# Side-chain replacements in a nanobody against an ArsR family regulator

Target, a DNA-binding ArsR family transcriptional regulator from Actinomycetes: MDTAPRTTPGDVDLDHAVDVLRLLADRTRLAVLALLDGTEMSVTTLAETLDRPTPAISQHLAKLRAGHLVVTRREGTTVFYTQANEHVAALVTNVLQHTEHTLYPVPPHHR

Starting binder, a 124-residue nanobody: DVQLVESGGGLVQPGGSLRLSCAASGFTSSIRNMGWFRQAPGKEREFIGAITVRYNLAYYAVSEKGRFTISRDNSKNTLYLQMNSLRPEDTAVYYCAASVEKVRDPLSGGYDYWGQGTLVTVSS

The site included a target loop from Asp37 to Met41 and neighbouring helical surfaces bearing Ala34, Leu35, Thr45, Thr49, Glu86 and Thr93. Residues were numbered sequentially along each chain, without an antibody numbering scheme. All structures and outcomes were computed predictions, not laboratory measurements. Each round applied one or more replacements to the best binder so far, termed the current lead.

## Round 1: L57F

The L57F replacement seemed to help predicted binding. In CDR2, Leu57 had rested against target Ala34, Leu35 and Tyr104; Phe57 kept Ala34 and Leu35 and exchanged Tyr104 for Ala31. The broader ring probably covered this hydrophobic helix face better. Elsewhere, binder Arg54 reached target Ala89 and binder Tyr55 hydrogen-bonded to target Gln83. L57F was carried forward.

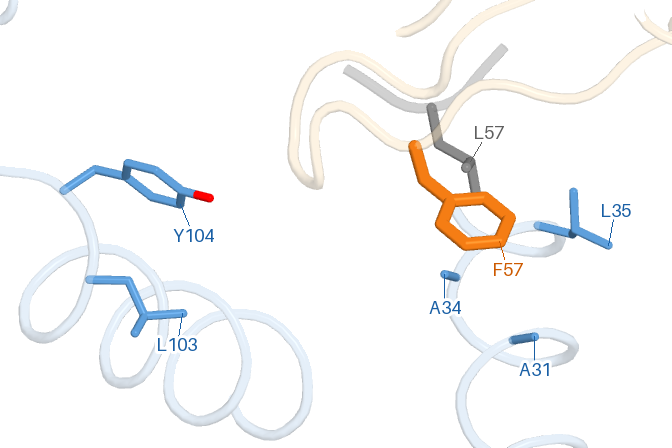
L57F near target Ala31, Ala34 and Leu35, with the old side chain gray, the new one orange and target residues blue. Throughout, dashed lines are the polar contacts of just the one model drawn; the discussion ignores those that don't recur across predictions.

## Round 2: Y59F+R104N

Y59F+R104N was classified as reducing predicted affinity. In CDR2, Phe59 preserved the tyrosine's contacts with target Leu35, Met41 and Thr49. In CDR3, Arg104 had formed salt bridges with target Glu40 and Glu75, whereas Asn104 only grazed Glu40 and Arg73. The lost charge pairing may have mattered, but its effect was not separated from that of the missing hydroxyl.

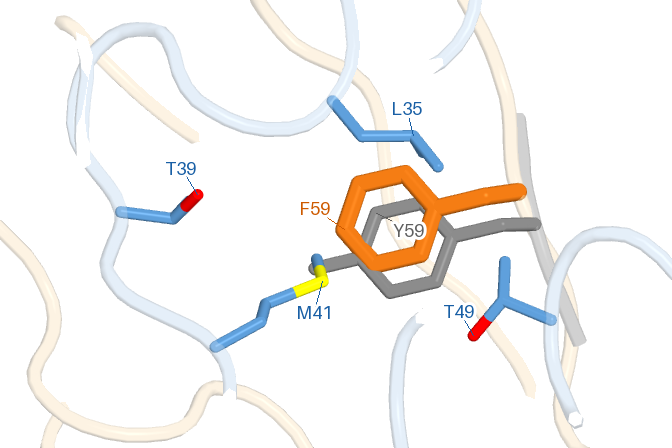
Y59F beside target Leu35, Met41 and Thr49.

## Round 3: Y59V+R104D

With Y59V+R104D, predicted binding fell sharply. The variant could not be placed reliably on the target, so its contacts were unknown. Valine may have been too short to cover target Leu35, Met41 and Thr49 as tyrosine had, and aspartate may have been repelled by the glutamates that had paired with binder Arg104.

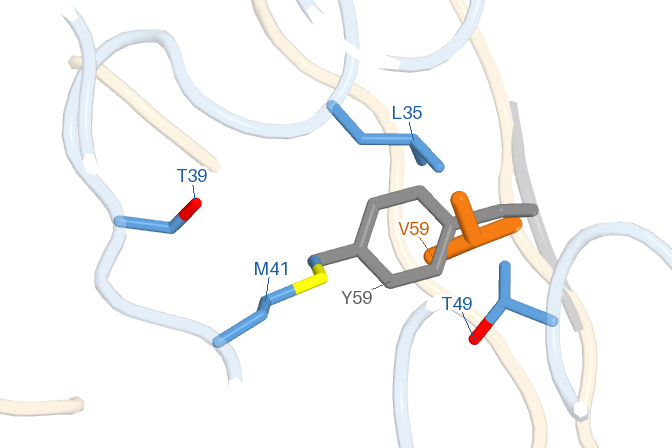
Y59V laid onto the earlier design's pose, near target Leu35, Met41 and Thr49.

## Round 4: Y59W

Against the current lead, Y59W was predicted to lose on binding by a wide margin. Trp59 still met target Leu35, Met41 and Thr49, but binder Thr52 lost target Leu35, and binder Arg54 lost its packing against target Asp37 and Ala89. The bulkier indole apparently fitted only at the expense of neighbouring CDR2 contacts.

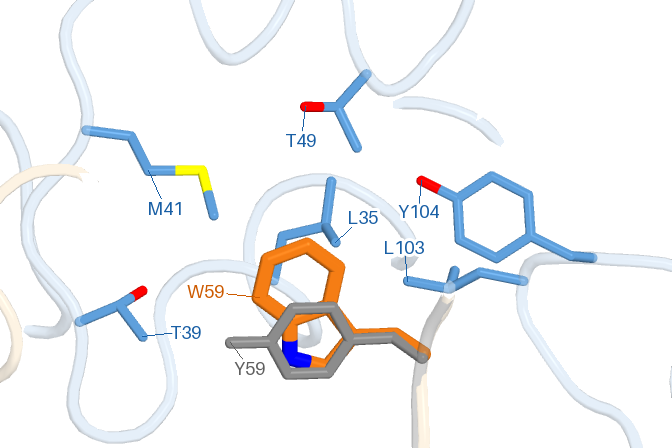
Y59W near target Leu35, Met41 and Thr49, with the old binder laid onto the new pose.

## Round 5: R104K+L107Y

With R104K+L107Y in place, the nanobody was expected to bind better. Lys104 kept the salt bridge to target Glu75, lost that to Glu40 and met Phe80, while remaining near the like-charged Arg73. Also in CDR3, Tyr107 retained the leucine's contact with target Thr45 and added a hydrogen bond to Thr49. A hydroxyl-bearing ring plausibly suited these threonines, although neither replacement was tested alone. Both were carried forward.

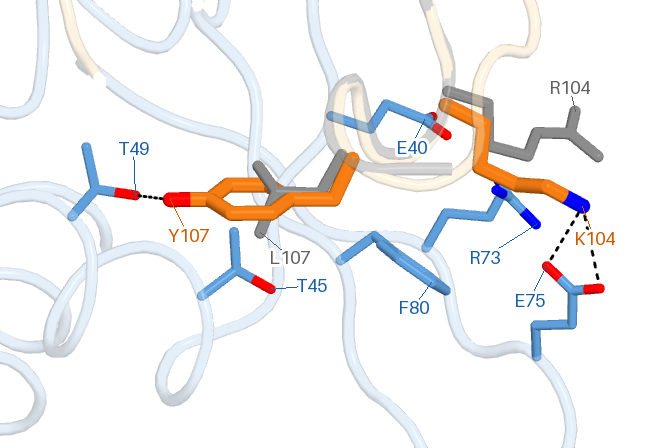
R104K+L107Y among target Glu40, Thr45, Thr49, Glu75 and Phe80.

## Round 6: Y55R+F57L

The Y55R+F57L pair appeared to hurt predicted binding severely. Tyr55 had lain against target Ala34, Asp37, Val92, Thr93 and Leu96, hydrogen-bonding to Gln83 and the Ala89 backbone. Arg55 kept only Asp37, Thr93 and Leu96. Binder Leu57 held target Ala34 but lost Ala31 and Leu35. Thinner hydrophobic coverage was a likely cause, consistent with round 1.

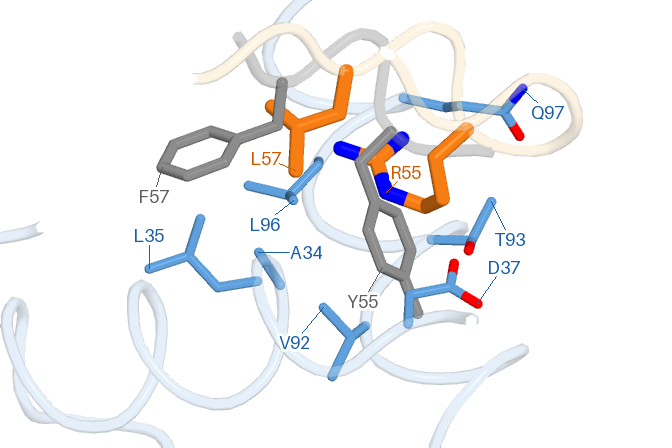
Y55R+F57L near target Ala34, Leu35, Asp37, Thr93 and Leu96.

## Round 7: R32K+P106L

R32K+P106L was classed as strongly affinity-reducing in the prediction. In CDR1, Arg32 had formed salt bridges with target Asp37 and Glu86, whereas Lys32 found no stable partner. Pro106 had sat against target Thr39 and Met41, but Leu106 merely brushed Met41 and Thr49. The backbone hydrogen bond from binder Asp105 to target Glu40 also disappeared, as did the bonds to target Glu75 and Thr49, suggesting that proline had helped shape CDR3.

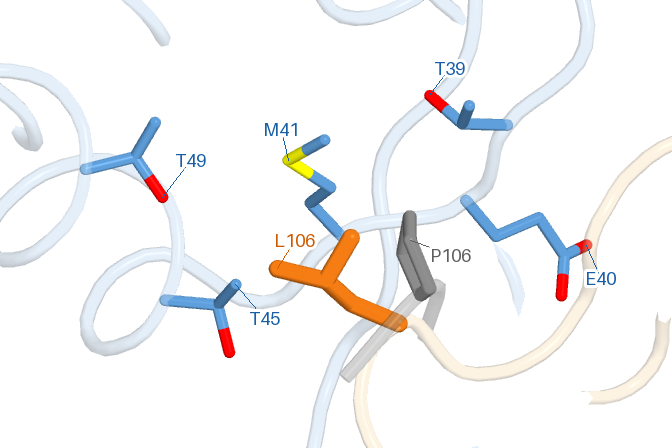
P106L beside target Thr39, Glu40, Met41 and Thr49.

## Round 8: T52I+Y55S

For T52I+Y55S, computed binding went up. Thr52 had contacted target Leu35, while Ile52 leaned on Asp37. Ser55 retained only target Thr93 from the tyrosine's broad footprint, and binder Arg32 and Asn33 lost their bonds to target Asp37. However, binder Arg54 gained target Thr93 and a backbone hydrogen bond to Gln97, and binder Asn56 reached target His109. The smaller serine may have let CDR2 settle differently, though its contribution was not isolated. Both replacements were carried forward.

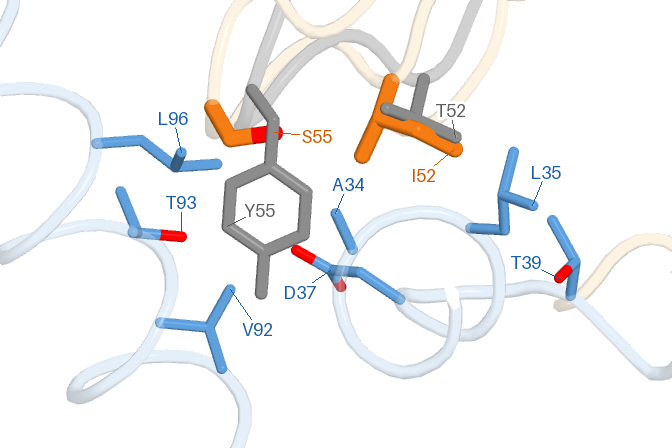
T52I+Y55S near target Leu35, Asp37, Thr93 and Leu96.

## Round 9: R54Y+Y107N

Relative to the current lead, R54Y+Y107N likely lost on modelled binding. Arg54 had formed salt bridges with target Asp37 and Glu86, which a neutral ring could not reproduce; Tyr54 only skimmed Asp37, Thr93 and Gln97. Binder Asn107 lost the hydrogen bond to target Thr49 and scarcely reached Thr45 and Glu48. New hydrogen bonds from binder Asp105 to target Ser42 and Thr45 evidently did not compensate.

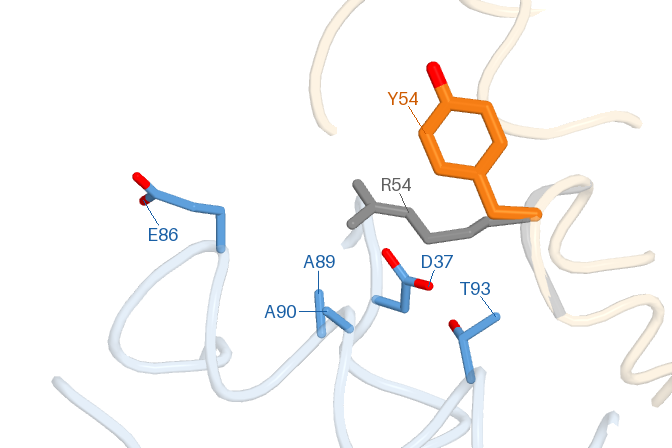
R54Y beside target Asp37, Glu86, Ala89 and Thr93.

## Round 10: N33S+F57W

Carrying N33S+F57W, the nanobody was expected to bind less well. Asn33 had hydrogen-bonded to the target Gly38 backbone, whereas the shorter Ser33 made no lasting contact. Binder Trp57 kept target Ala34 but exchanged Leu35 for Ala31, while binder Ser55 and Asn56 lost target Thr93 and His109, respectively. Either the missing bond or a displaced CDR2 could have been responsible.

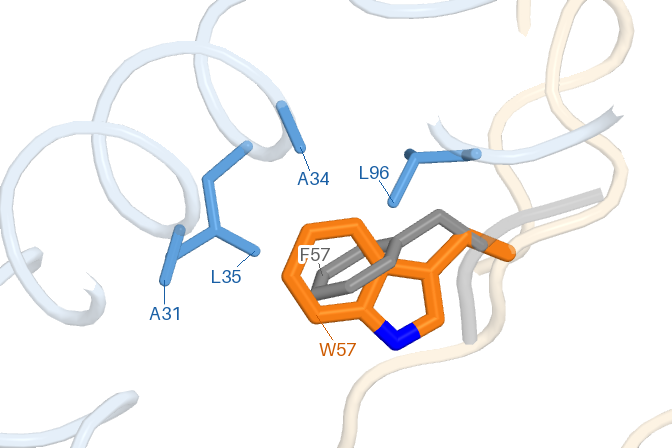
F57W near target Ala31, Ala34 and Leu35.

## Round 11: S55F+Y107R

The S55F+Y107R pair seemed to harm predicted binding greatly. Phe55 extended the serine's contact with target Thr93 to Ala34, Asp37, Val92 and Leu96, but binder Arg54 lost its salt bridge to target Glu86 and binder Asn56 left target His109. Binder Arg107 lacked the bond to target Thr49 and only grazed Thr45 and Glu48. Broader packing at binder position 55 evidently did not offset these losses.

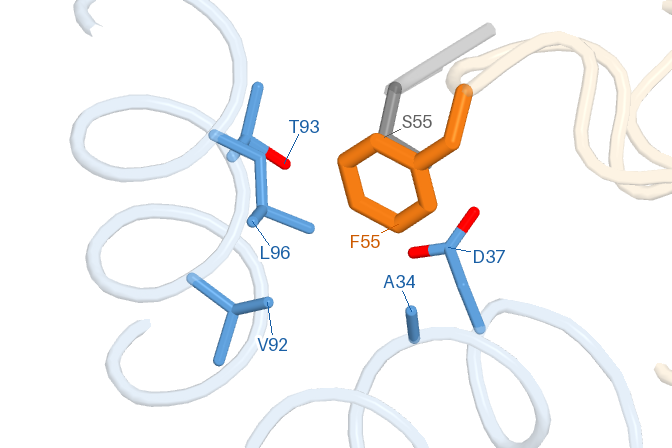
S55F among target Ala34, Asp37, Val92, Thr93 and Leu96.

## Round 12: K102N+K104W

The prediction placed K102N+K104W in the affinity-reducing class. Lys102 had stretched along target Gly38, Thr39 and Glu40, while Asn102 reached only Gly38. In the current lead, Lys104 merely lay near target Arg73; Trp104 contacted Glu40, Glu75 and Phe80. Binder Asn56 also lost target His109. Shorter reach at position 102, or less positive charge near the target glutamates, may have outweighed the added packing.

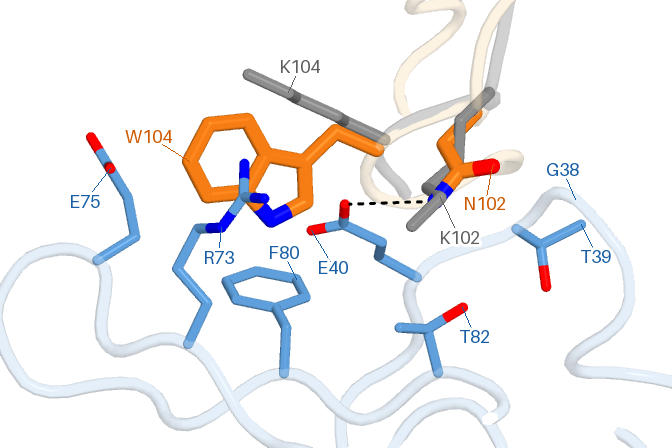
K102N+K104W near target Gly38, Glu40, Glu75 and Phe80.

## Round 13: K104S

With K104S, predicted binding stayed about the same. Ser104 removed the like charge beside target Arg73 and hydrogen-bonded to Glu40, yet brought no clear benefit. A positive charge at this position therefore seemed dispensable in this background. The current lead retained lysine.

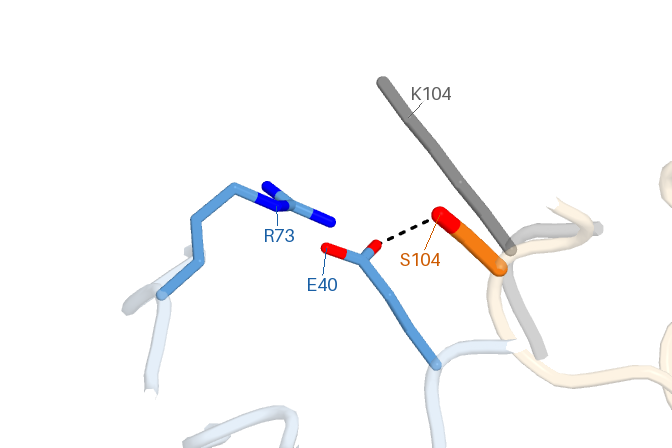
K104S beside target Glu40 and Arg73.

## Round 14: N56H

Against the current lead, N56H roughly tied on predicted binding. His56 gave up the asparagine's contact with target His109 and lightly touched Gln97, and binder Arg54 lost its packing against target Asp37. The His109 contact thus appeared to contribute little by itself. The replacement was not kept.

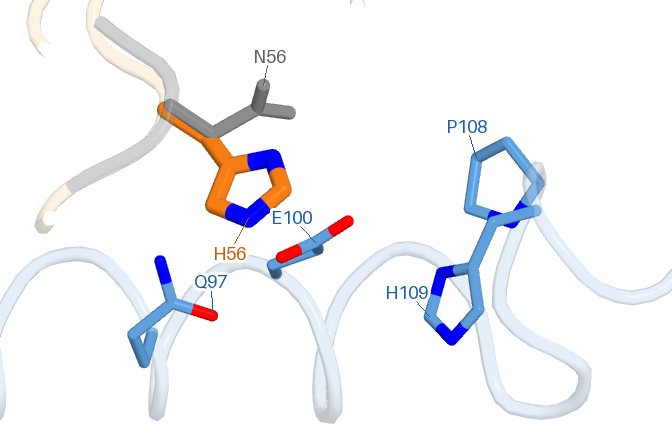
N56H near target Gln97, Glu100 and His109.

## Round 15: R32N+D105G

With R32N+D105G in place, the nanobody was expected to bind far worse. Arg32 had by then only brushed target Glu86, and Asn32 had no consistent partner. Gly105 lost the aspartate's backbone hydrogen bond to target Glu40, leaving faint contacts with Glu40, Met41 and Thr45. Binder Pro106 lost target Thr39 and Met41, and binder Tyr107 its bond to target Thr49. Glycine's flexibility may have loosened this stretch of CDR3.

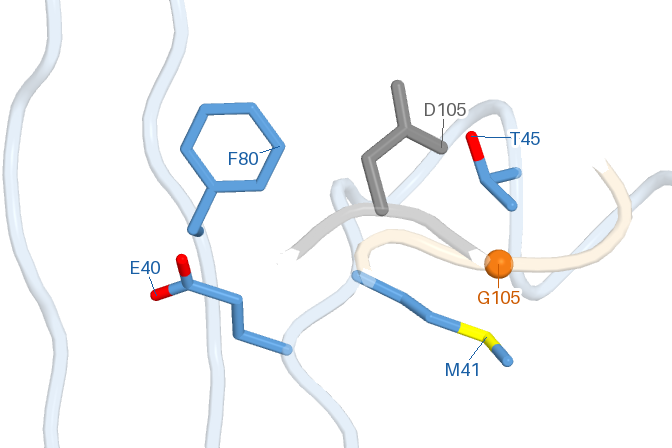
D105G beside target Glu40, Met41, Thr45 and Phe80.

## Round 16: F57V+D105S

The F57V+D105S pair appeared to weaken predicted binding drastically. Val57 lost the ring's hold on target Ala34 and Leu35 and only skimmed Leu96 and Leu103. Ser105 lacked the backbone bond to target Glu40 or any other persistent contact, and binder Lys102 and Pro106 lost target Glu40 and Thr39, respectively. Both CDR2 and CDR3 were disturbed, so the loss could not be assigned to either replacement.

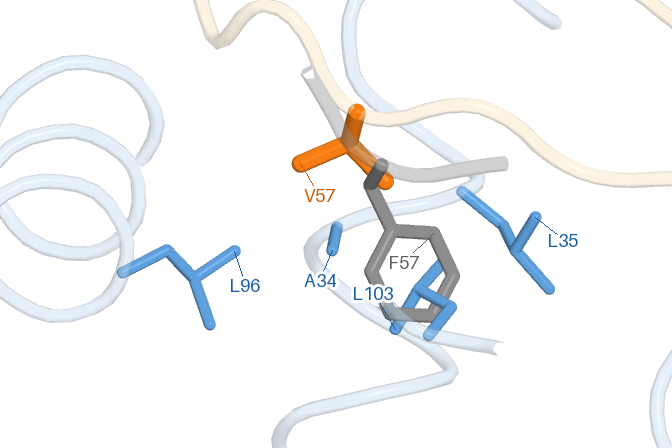
F57V near target Ala34, Leu35, Leu96 and Leu103.

## Final design: T52I+Y55S+L57F+R104K+L107Y

The best design arose in round 8 and was predicted to bind far better than the starting nanobody, with a confidently modelled interface.

Final sequence: DVQLVESGGGLVQPGGSLRLSCAASGFTSSIRNMGWFRQAPGKEREFIGAIIVRSNFAYYAVSEKGRFTISRDNSKNTLYLQMNSLRPEDTAVYYCAASVEKVKDPYSGGYDYWGQGTLVTVSS

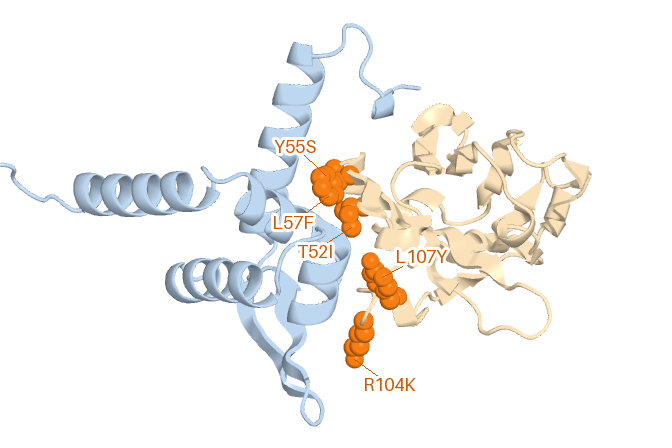
The final complex, with the target pale blue, the binder pale orange and side chains differing from the start as orange spheres.

The predictions favored a CDR3 lying along the target loop, with binder Val103 bonded backbone to backbone with target Gly38 and Glu40, and binder Asp105 with target Glu40. The best design supported this with a long Lys102, a rigid Pro106 and a Tyr107 able to hydrogen-bond to target Thr49, while binder Asn33 bonded to the target Gly38 backbone.

In CDR2, they favored medium-sized aromatics: Phe57 over target Ala34 and Leu35, and Tyr59 over target Leu35, Met41 and Thr49. Binder Arg54 supplied positive charge for target Asp37 and Glu86, and a small Ser55 was preferred in combination with Ile52. Binder positions 56 and 104 tolerated histidine and serine, respectively.

Tryptophan at binder position 59 was the clearest choice to avoid. On the less direct evidence of paired replacements, the predictions also disfavored smaller or larger side chains at 57, renewed bulk at 55, negative charge at 104, and removal of Arg54, Asp105, Pro106 or Tyr107.